# Fitting a helical minibinder to a deaminase surface

A protein surface that mixes greasy side chains with charges and exposed backbone poses a chemical problem: a binder has to cover the nonpolar parts while compensating any polar groups it takes away from water. Here that surface belongs to a CMP/dCMP-type deaminase domain-containing protein from Actinomycetes, and the binder is an 81-residue minibinder.

Target sequence: MSDLDVRPDWDTYFIGIATAVAARGDCCRCRVGAVVVGPDRRIVSTGYNGSYPGGPSCSAGECPRCLSKVPSGTSYEYCVETHAEANALLYADWASCQGSTIYITRSACKDCLKLIKSAGVHRIVYQDHGGVDALQLRSVG

Starting binder: ETAREAIERLMKEVFDMSFDQQERVLSRIADRFGFDAILREIEALIREKREEGDYEGMSKVHVFLVLVIMFKRYMAERARQ

Backbone model:
């Protein structure tokens, strides 16, 4: 069977796009990518981990986590840079996030999960050591 | 109530609010203090948490910063009709 004969399902497809986005991650120890996709399967926004404007940068040596002895790819929630999922939302049109799915190359941190729910995202698809998994969300109020 | 005090209070509550409630409370602090002052205080708080080594606290302030920036953009779009 040729690889050209196999189309990934939508979740595999968009996780693949998030993986490509992750390559731009500014952290030398952990690169994460995120893609927000509307109910119509159109991309709303992308984001990778990196500084907010005027904030500290991992590539500039300004992140204590990156300067510490923690293993590479761990303790992502303590990075001084903005997480990929938050950056994807930061540049998204708020209204367009309603009913969307966010794809992340790592599980969302606890604080970013609150932001994702607040933006009206209905579903998170994430990648971890067990492969691709999903979490359904409910909007508050 | 100072801008700092409002920010610290809202960070604890805002993510449990509905969209309409969020719009209402964020509009109120924006009208009272101005976005520039709010953003300056949020960034100062991030720096304080980083200097203290409170990276868990810093993470919480970061997501609030993102919410405020998204809201600022949303309000600018709404004003244009």
């Amino acid at each position: 069977m040729s690889d050209l004969d196999v189309r990934p399902d939508w979740d595999t497809y968009f996780i693949g796009i998030a993986t490509a986005v992750a390559a731009r991650g500014d952290c030398c120890r952990c690169r994460v990518g995120a893609v927000v996709v509307g109910p119509d399967r159109r991309i709303v926004s992308t984001g990778y981990n990196g500084s907010y404007p005027g904030g500290p940068s991992c590539s500039a040596g300004e992140c204590p986590r990156c300067l510490s002895k923690v293993p590479s790819g761990t303790s992502y929630e303590y990075c001084v840079e903005t997480h990929a999922e938050a950056n994807a939302l930061l540049y998204a049109d708020w209204a367009s996030c309603q009913g969307s799915t966010i794809y992340i190359t790592r599980s969302a941190c606890k604080d970013c999960l609150k932001l994702i729910k607040s933006a009206g995202v209905h579903r998170i698809v994430y990648q971890d050591h067990g492969g691709v998994d999903a979490l359904q969300l409910r909007s508050v109020g | 109530e100072t801008a700092r005090e409002a920010i610290e209070r809202l960070m604890k509550e805002v993510f449990d609010m509905s969209f309409d409630q969020q719009e209402r409370v964020l509009s109120r602090i924006a009208d009272r203090f101005g976005f520039d002052a709010i953003l300056r205080e949020i960034e100062a708080l991030i720096r304080e948490k980083r200097e203290e080594g409170d990276y868990e606290g810093m993470s919480k302030v970061h997501v609030f910063l993102v919410l405020v920036i998204m809201f600022k953009r949303y309000m600018a779009e709404r004003a244009r009709q």

Nothing here is measured: the structures are computer predictions, and each outcome comes from scoring the modelled interface. Every substitution is in the binder and is made on the best design so far, which only a superior mutant replaces.

## F15W/H62Y

Q: What do larger aromatic rings in helices 1 and 4 do?

A: Predicted affinity rises, and both substitutions carry forward. W15 keeps the packing on target K114 and L115 and adds S118. Where H62 lay against target Y52 and V80, Y62 meets Y52, T82 and A86 and hydrogen-bonds to N87. Broader packing and the new bond may both help.

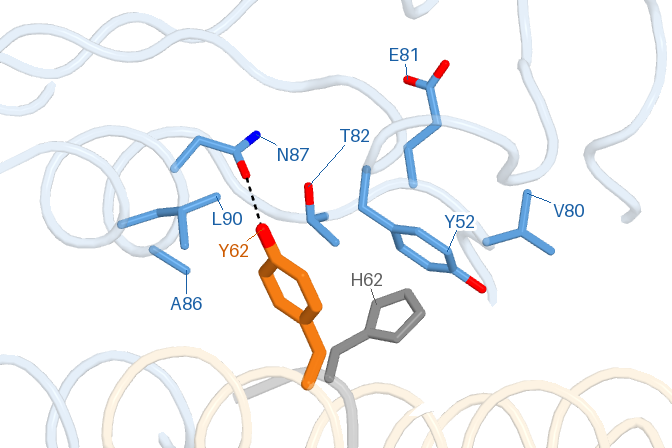
Binder H62Y beside target Y52, T82, A86 and N87, with the old side chain gray, the new one orange and target residues blue. In every panel, a dashed line is a polar contact in that particular model; only those that persist from model to model count as bonds in the text.

## W15F/R50Y

Q: What if phenylalanine returns to position 15 while a helix 3 arginine becomes tyrosine?

A: The mutant is inferior by the score. F15 touches the same target residues as W15, while Y50 trades a hydrogen bond to target Y52 for packing on P56 and V80. Binder S59 also loses its bond to target D111, so lost polar contacts may contribute.

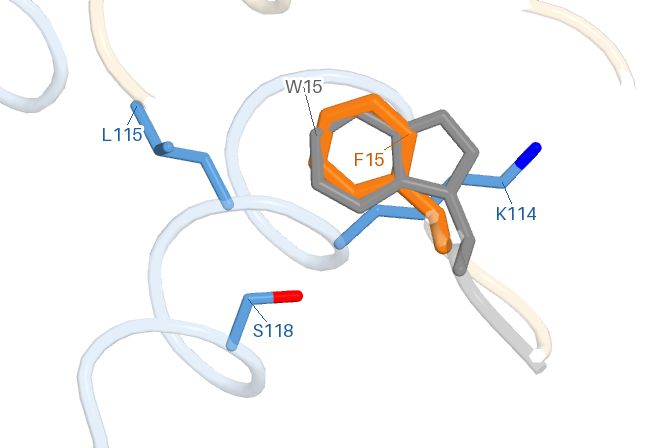
Binder W15F beside target K114, L115 and S118.

## E56T/Y62S

Q: How do two small hydroxyl side chains fare in helix 4?

A: Predicted affinity falls sharply. T56 gives up the glutamate's salt bridge to target K110, and S62 keeps none of the tyrosine's contacts. Serine is probably too short to deliver its hydroxyl to target N87.

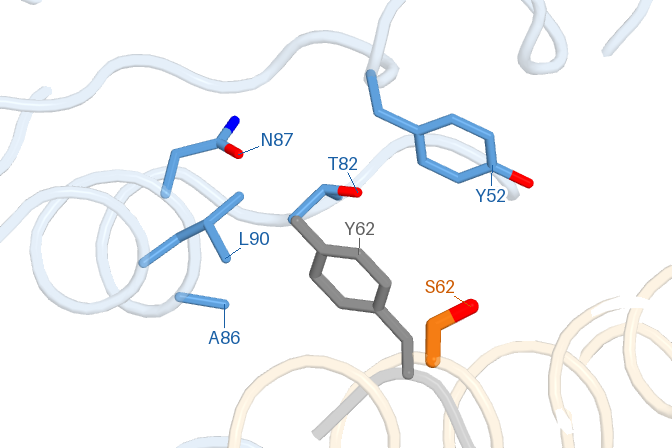
Binder Y62S near target Y52, T82, A86 and N87.

## E23K/M70R

Q: What comes of adding positive charge to helices 2 and 4?

A: Predicted affinity is essentially unchanged, and neither substitution is kept. Position 23 has no lasting target contact in either form. M70 rested on target L89 and W94; R70 keeps L89 and bonds to the backbone of L89 and A92, perhaps an even trade.

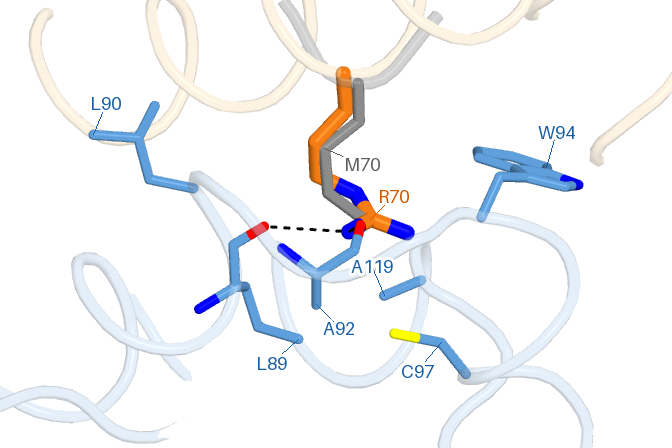
Binder M70R among target L89, A92 and W94.

## W15Y/Q22R

Q: How does tyrosine in helix 1 combine with arginine in helix 2?

A: By the score, the pair is inferior. The smaller ring loses target L115, and R22 bonds to the backbone of target S118 in place of glutamine's bond to that residue. Reduced nonpolar cover is one plausible cost.

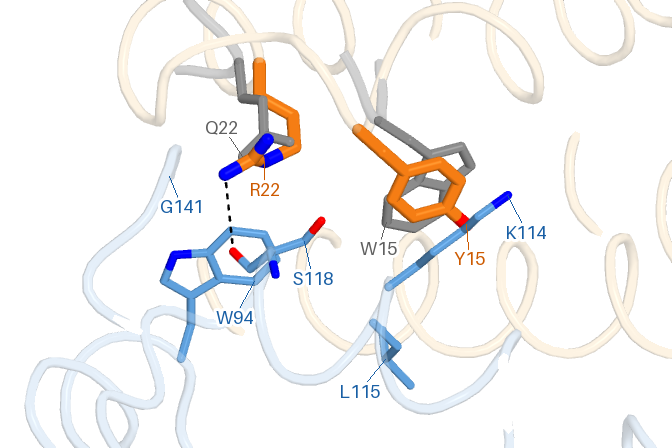
Binder W15Y/Q22R near target K114, L115 and S118.

## V63F/E77Y

Q: What happens when helix 4 takes two more aromatic rings?

A: Predicted affinity falls. Y77 removes a negative charge near target D93 and lies against W94 and A95, which looks favorable. However, F63 gains target H83 and A86 while losing L115, and binder S59 loses its bond to target D111. The ring may be too bulky for valine's place.

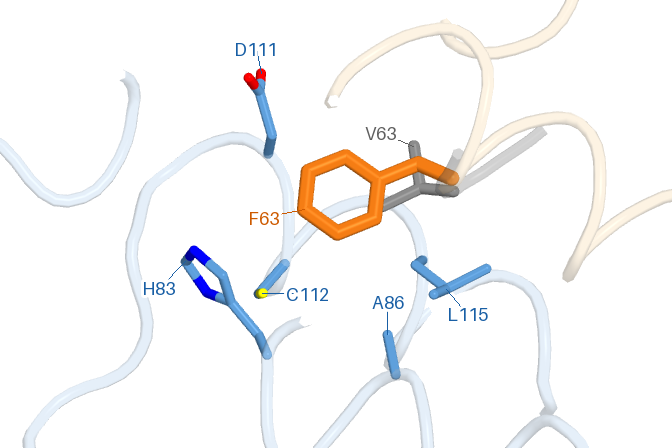
Binder V63F among target H83, A86, D111, C112 and L115.

## I46V/V66A

Q: What follows from trimming nonpolar side chains in helices 3 and 4?

A: The result is far inferior by the score. V46 still meets target Y52, but A66 loses target L89 while keeping L90 and L115. Alanine probably fills this leucine patch poorly, and the bond from binder S59 to target D111 also disappears.

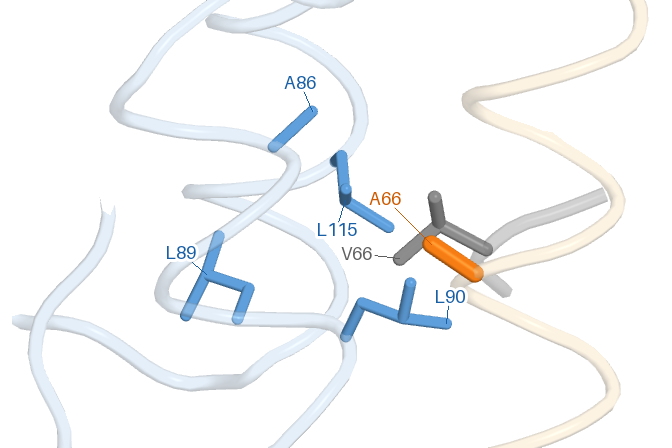
Binder V66A facing target L89, L90 and L115.

## Y62M/V63I

Q: How do methionine and isoleucine serve at these neighboring helix 4 positions?

A: Predicted affinity falls. I63 keeps valine's partners, whereas M62 holds target Y52 and T82 but loses A86 and the bond to N87. Methionine seems to replace only part of what tyrosine offers.

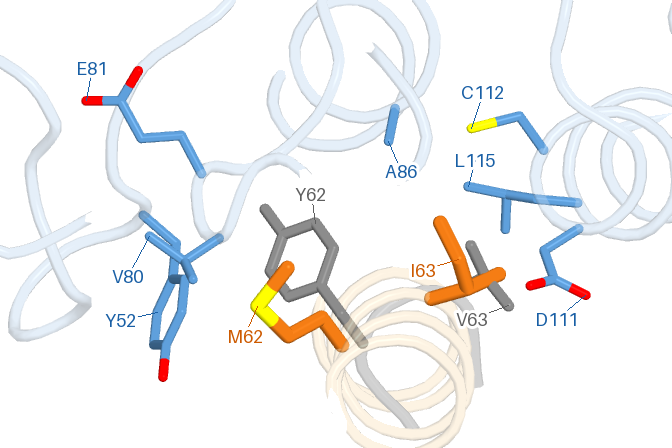
Binder Y62M/V63I near target Y52, A86, D111, C112 and L115.

## Q22V/E56Q

Q: What if helix 2 loses an amide and helix 4 a negative charge?

A: There is a large fall in predicted affinity. V22 cannot make glutamine's hydrogen bond to target S118. Q56 loses the salt bridge to target K110 and only grazes E77 and Y78. As with E56T, the charge may matter, though neither mutant isolates it.

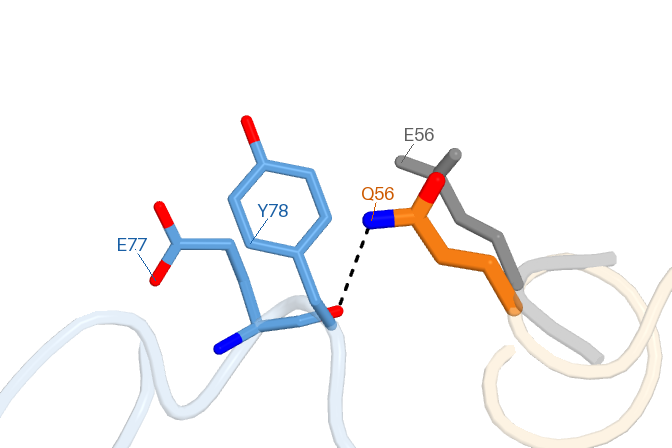
Binder E56Q near target E77 and Y78, with the old binder laid onto the new pose.

## Y55H/S59A

Q: What is the effect of removing two hydroxyls early in helix 4?

A: This mutant is far inferior by the score. H55 still rests on target P64, but A59 cannot hydrogen-bond to target D111, plausibly leaving that carboxylate less satisfied. Binder K60 also ends up near the like charge of target K114.

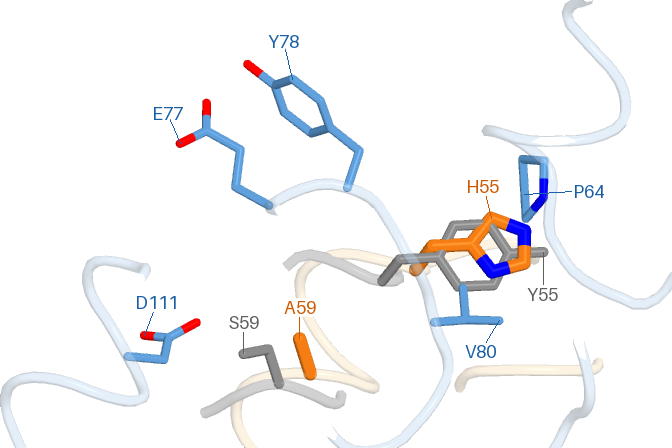
Binder Y55H/S59A near target P64, Y78 and D111.

## Y62Q/R73S

Q: How does helix 4 do with smaller, neutral polar residues at these sites?

A: Predicted affinity falls. Q62 exchanges tyrosine's packing and its bond to target N87 for a bond to the backbone of V80. S73 loses arginine's bond to the backbone of target L90, presumably for lack of reach.

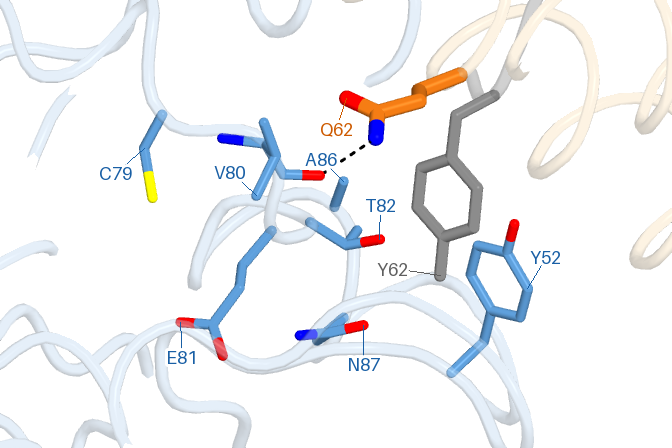
Binder Y62Q beside target V80, T82, A86 and N87.

## R50L/L67A

Q: Suppose helix 3 gains a leucine and helix 4 gives one up?

A: The score rates this inferior. L50 touches target P56 instead of bonding to Y52. A67 merely brushes target W94 and L115, where leucine sat snugly, so a nonpolar patch is probably less well covered.

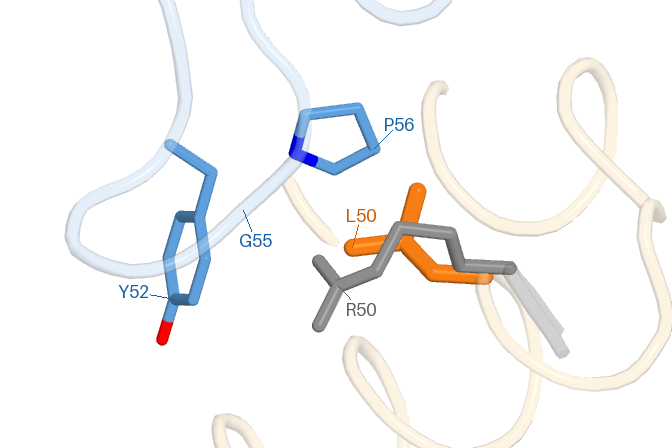
Binder R50L near target Y52, G55 and P56.

## M58F/M70R

Q: What if two helix 4 methionines become phenylalanine and arginine?

A: Predicted affinity rises, and both substitutions join the best design so far. F58 meets target E81, where M58 had no lasting contact. R70 bonds to the backbone of target L89, D93 and W94 while lying along L89, L90 and W94. The pose shifts, and binder F19 gains target A95 and Q98. Since M70R brought no gain alongside E23K, the benefit may depend on F58 or on the pairing.

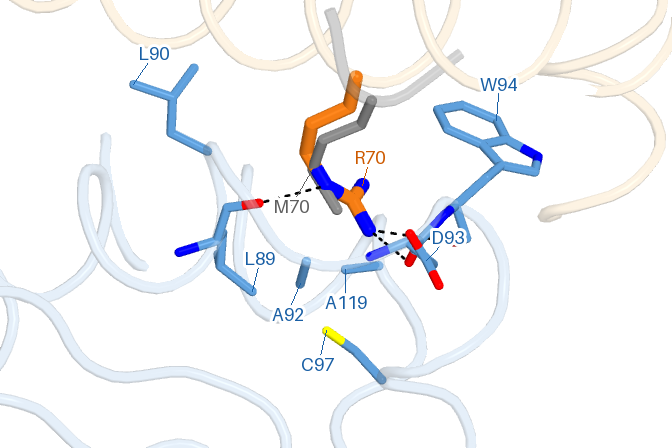
Binder M70R among target L89, L90, D93 and W94.

## K60E/R70N

Q: What happens when one positive charge in helix 4 is reversed and another removed?

A: Predicted affinity falls steeply. E60 loses the salt bridge to target D111 and may repel it. The shorter N70 touches target W94 but makes none of arginine's backbone bonds. The pose moves, and binder F19 loses its packing.

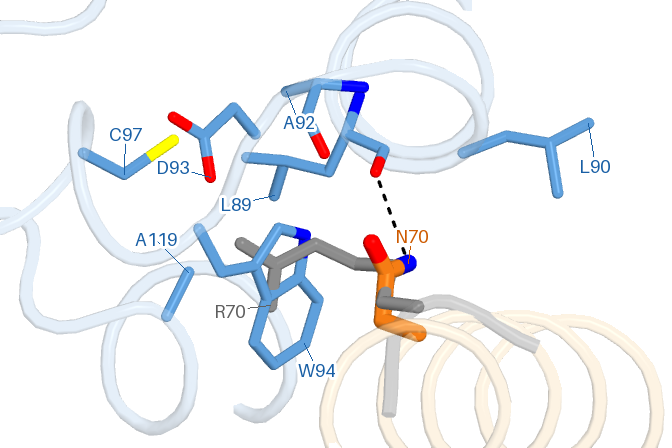
Binder R70N near target L89, L90, D93 and W94.

## V63A/F71Y

Q: How does helix 4 respond to a smaller residue at 63 and an added hydroxyl at 71?

A: The score places the mutant far below the best design so far. A63 retains target D111 but loses C112 and L115, and Y71 loses phenylalanine's contact with target W94. Both losses of nonpolar packing could contribute.

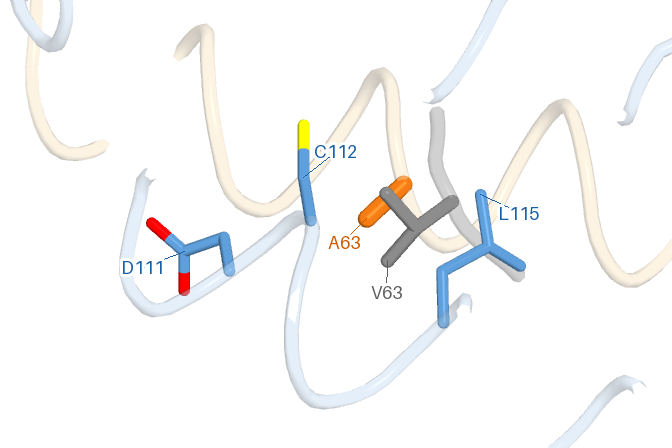
Binder V63A facing target D111, C112 and L115.

## M17F/K60M

Q: What do a loop phenylalanine and a helix 4 methionine bring?

A: Predicted affinity falls. M17 only grazed target V140, and F17 finds no regular partner. M60 has roughly lysine's shape but cannot form its salt bridge to target D111, again suggesting that the charge matters.

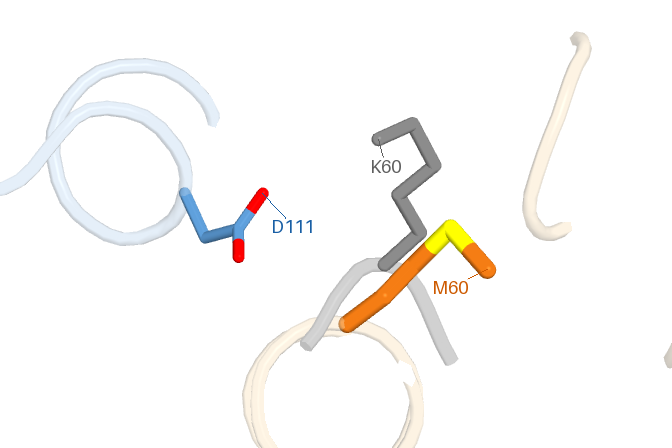
Binder K60M beside target D111.

## L26E/L65P

Q: What if leucines in helices 2 and 4 become glutamate and proline?

A: The mutant is far inferior by the score, and no reliable binding pose emerges, so its contacts cannot be read. Beforehand, L26 touched target W94 and L65 had no persistent target contact. Proline may break helix 4, and glutamate may suit a nonpolar setting poorly.

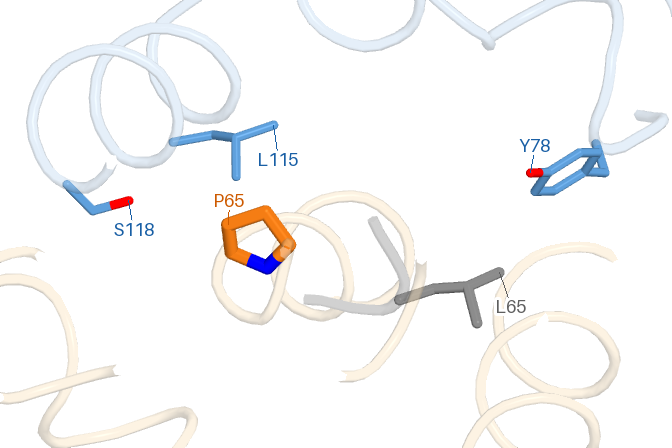
Binder L65P, laid onto the earlier design's pose, with target Y78, L115 and S118.

## F19A/R50Y

Q: How does removing a ring from helix 2 balance against adding one to helix 3?

A: Predicted affinity falls. A19 loses target W94, A95 and Q98. In a shifted pose, Y50 meets target P56 and V80 and bonds to the backbone of E62, whereas R50 only skimmed Y76. These gains apparently do not repay the losses around target W94.

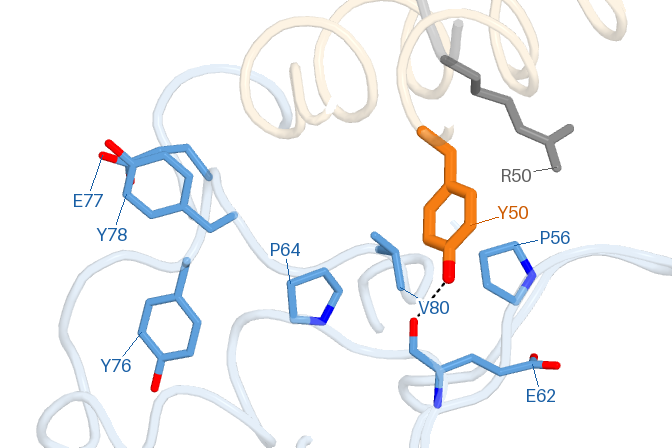
Binder R50Y near target P56, E62, Y76 and V80.

## What this target wants from a binder

The best design overall is F15W/M58F/H62Y/M70R, which is far superior to the start by the score and has a confidently predicted interface.

Final binder: ETAREAIERLMKEVWDMSFDQQERVLSRIADRFGFDAILREIEALIREKREEGDYEGFSKVYVFLVLVIRFKRYMAERARQ

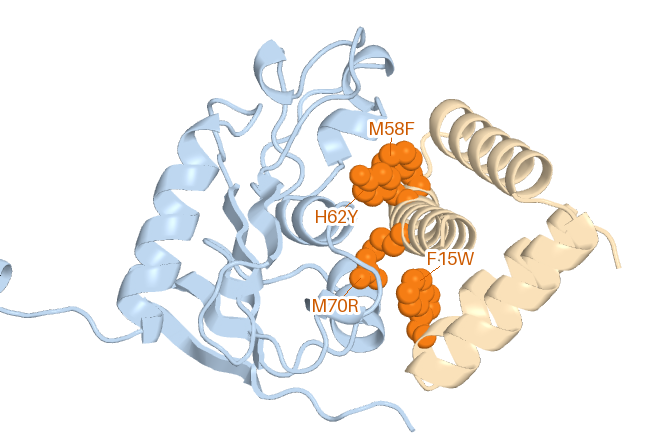
The whole final complex, with the target pale blue, the binder pale orange and side chains that differ from the start as orange spheres.

Because the substitutions come in pairs, preferences at single positions are inferences. The predictions favor an interface carried by helix 4, with a closely fitted nonpolar center. Binder V63 and V66 cover target L90, C112 and L115, while binder F19, L26, L67, F71 and Y74 gather around target W94. Large rings suit the flanks: binder W15 on target K114, L115 and S118, F58 on target E81, and Y62, which combines packing with a bond to target N87.

They also favor polar partners of the right reach and charge: binder S59 and K60 for target D111, Q22 for target S118, and the long R70 and R73 for the target backbone from L89 to W94. Glutamate at binder position 56 appears worth keeping, although its salt bridge is not among the final contacts.

The predictions disfavor shrinking the central nonpolar residues to alanine, enlarging V63, removing the polar anchors, swapping R50 for tyrosine or leucine, and putting proline in helix 4.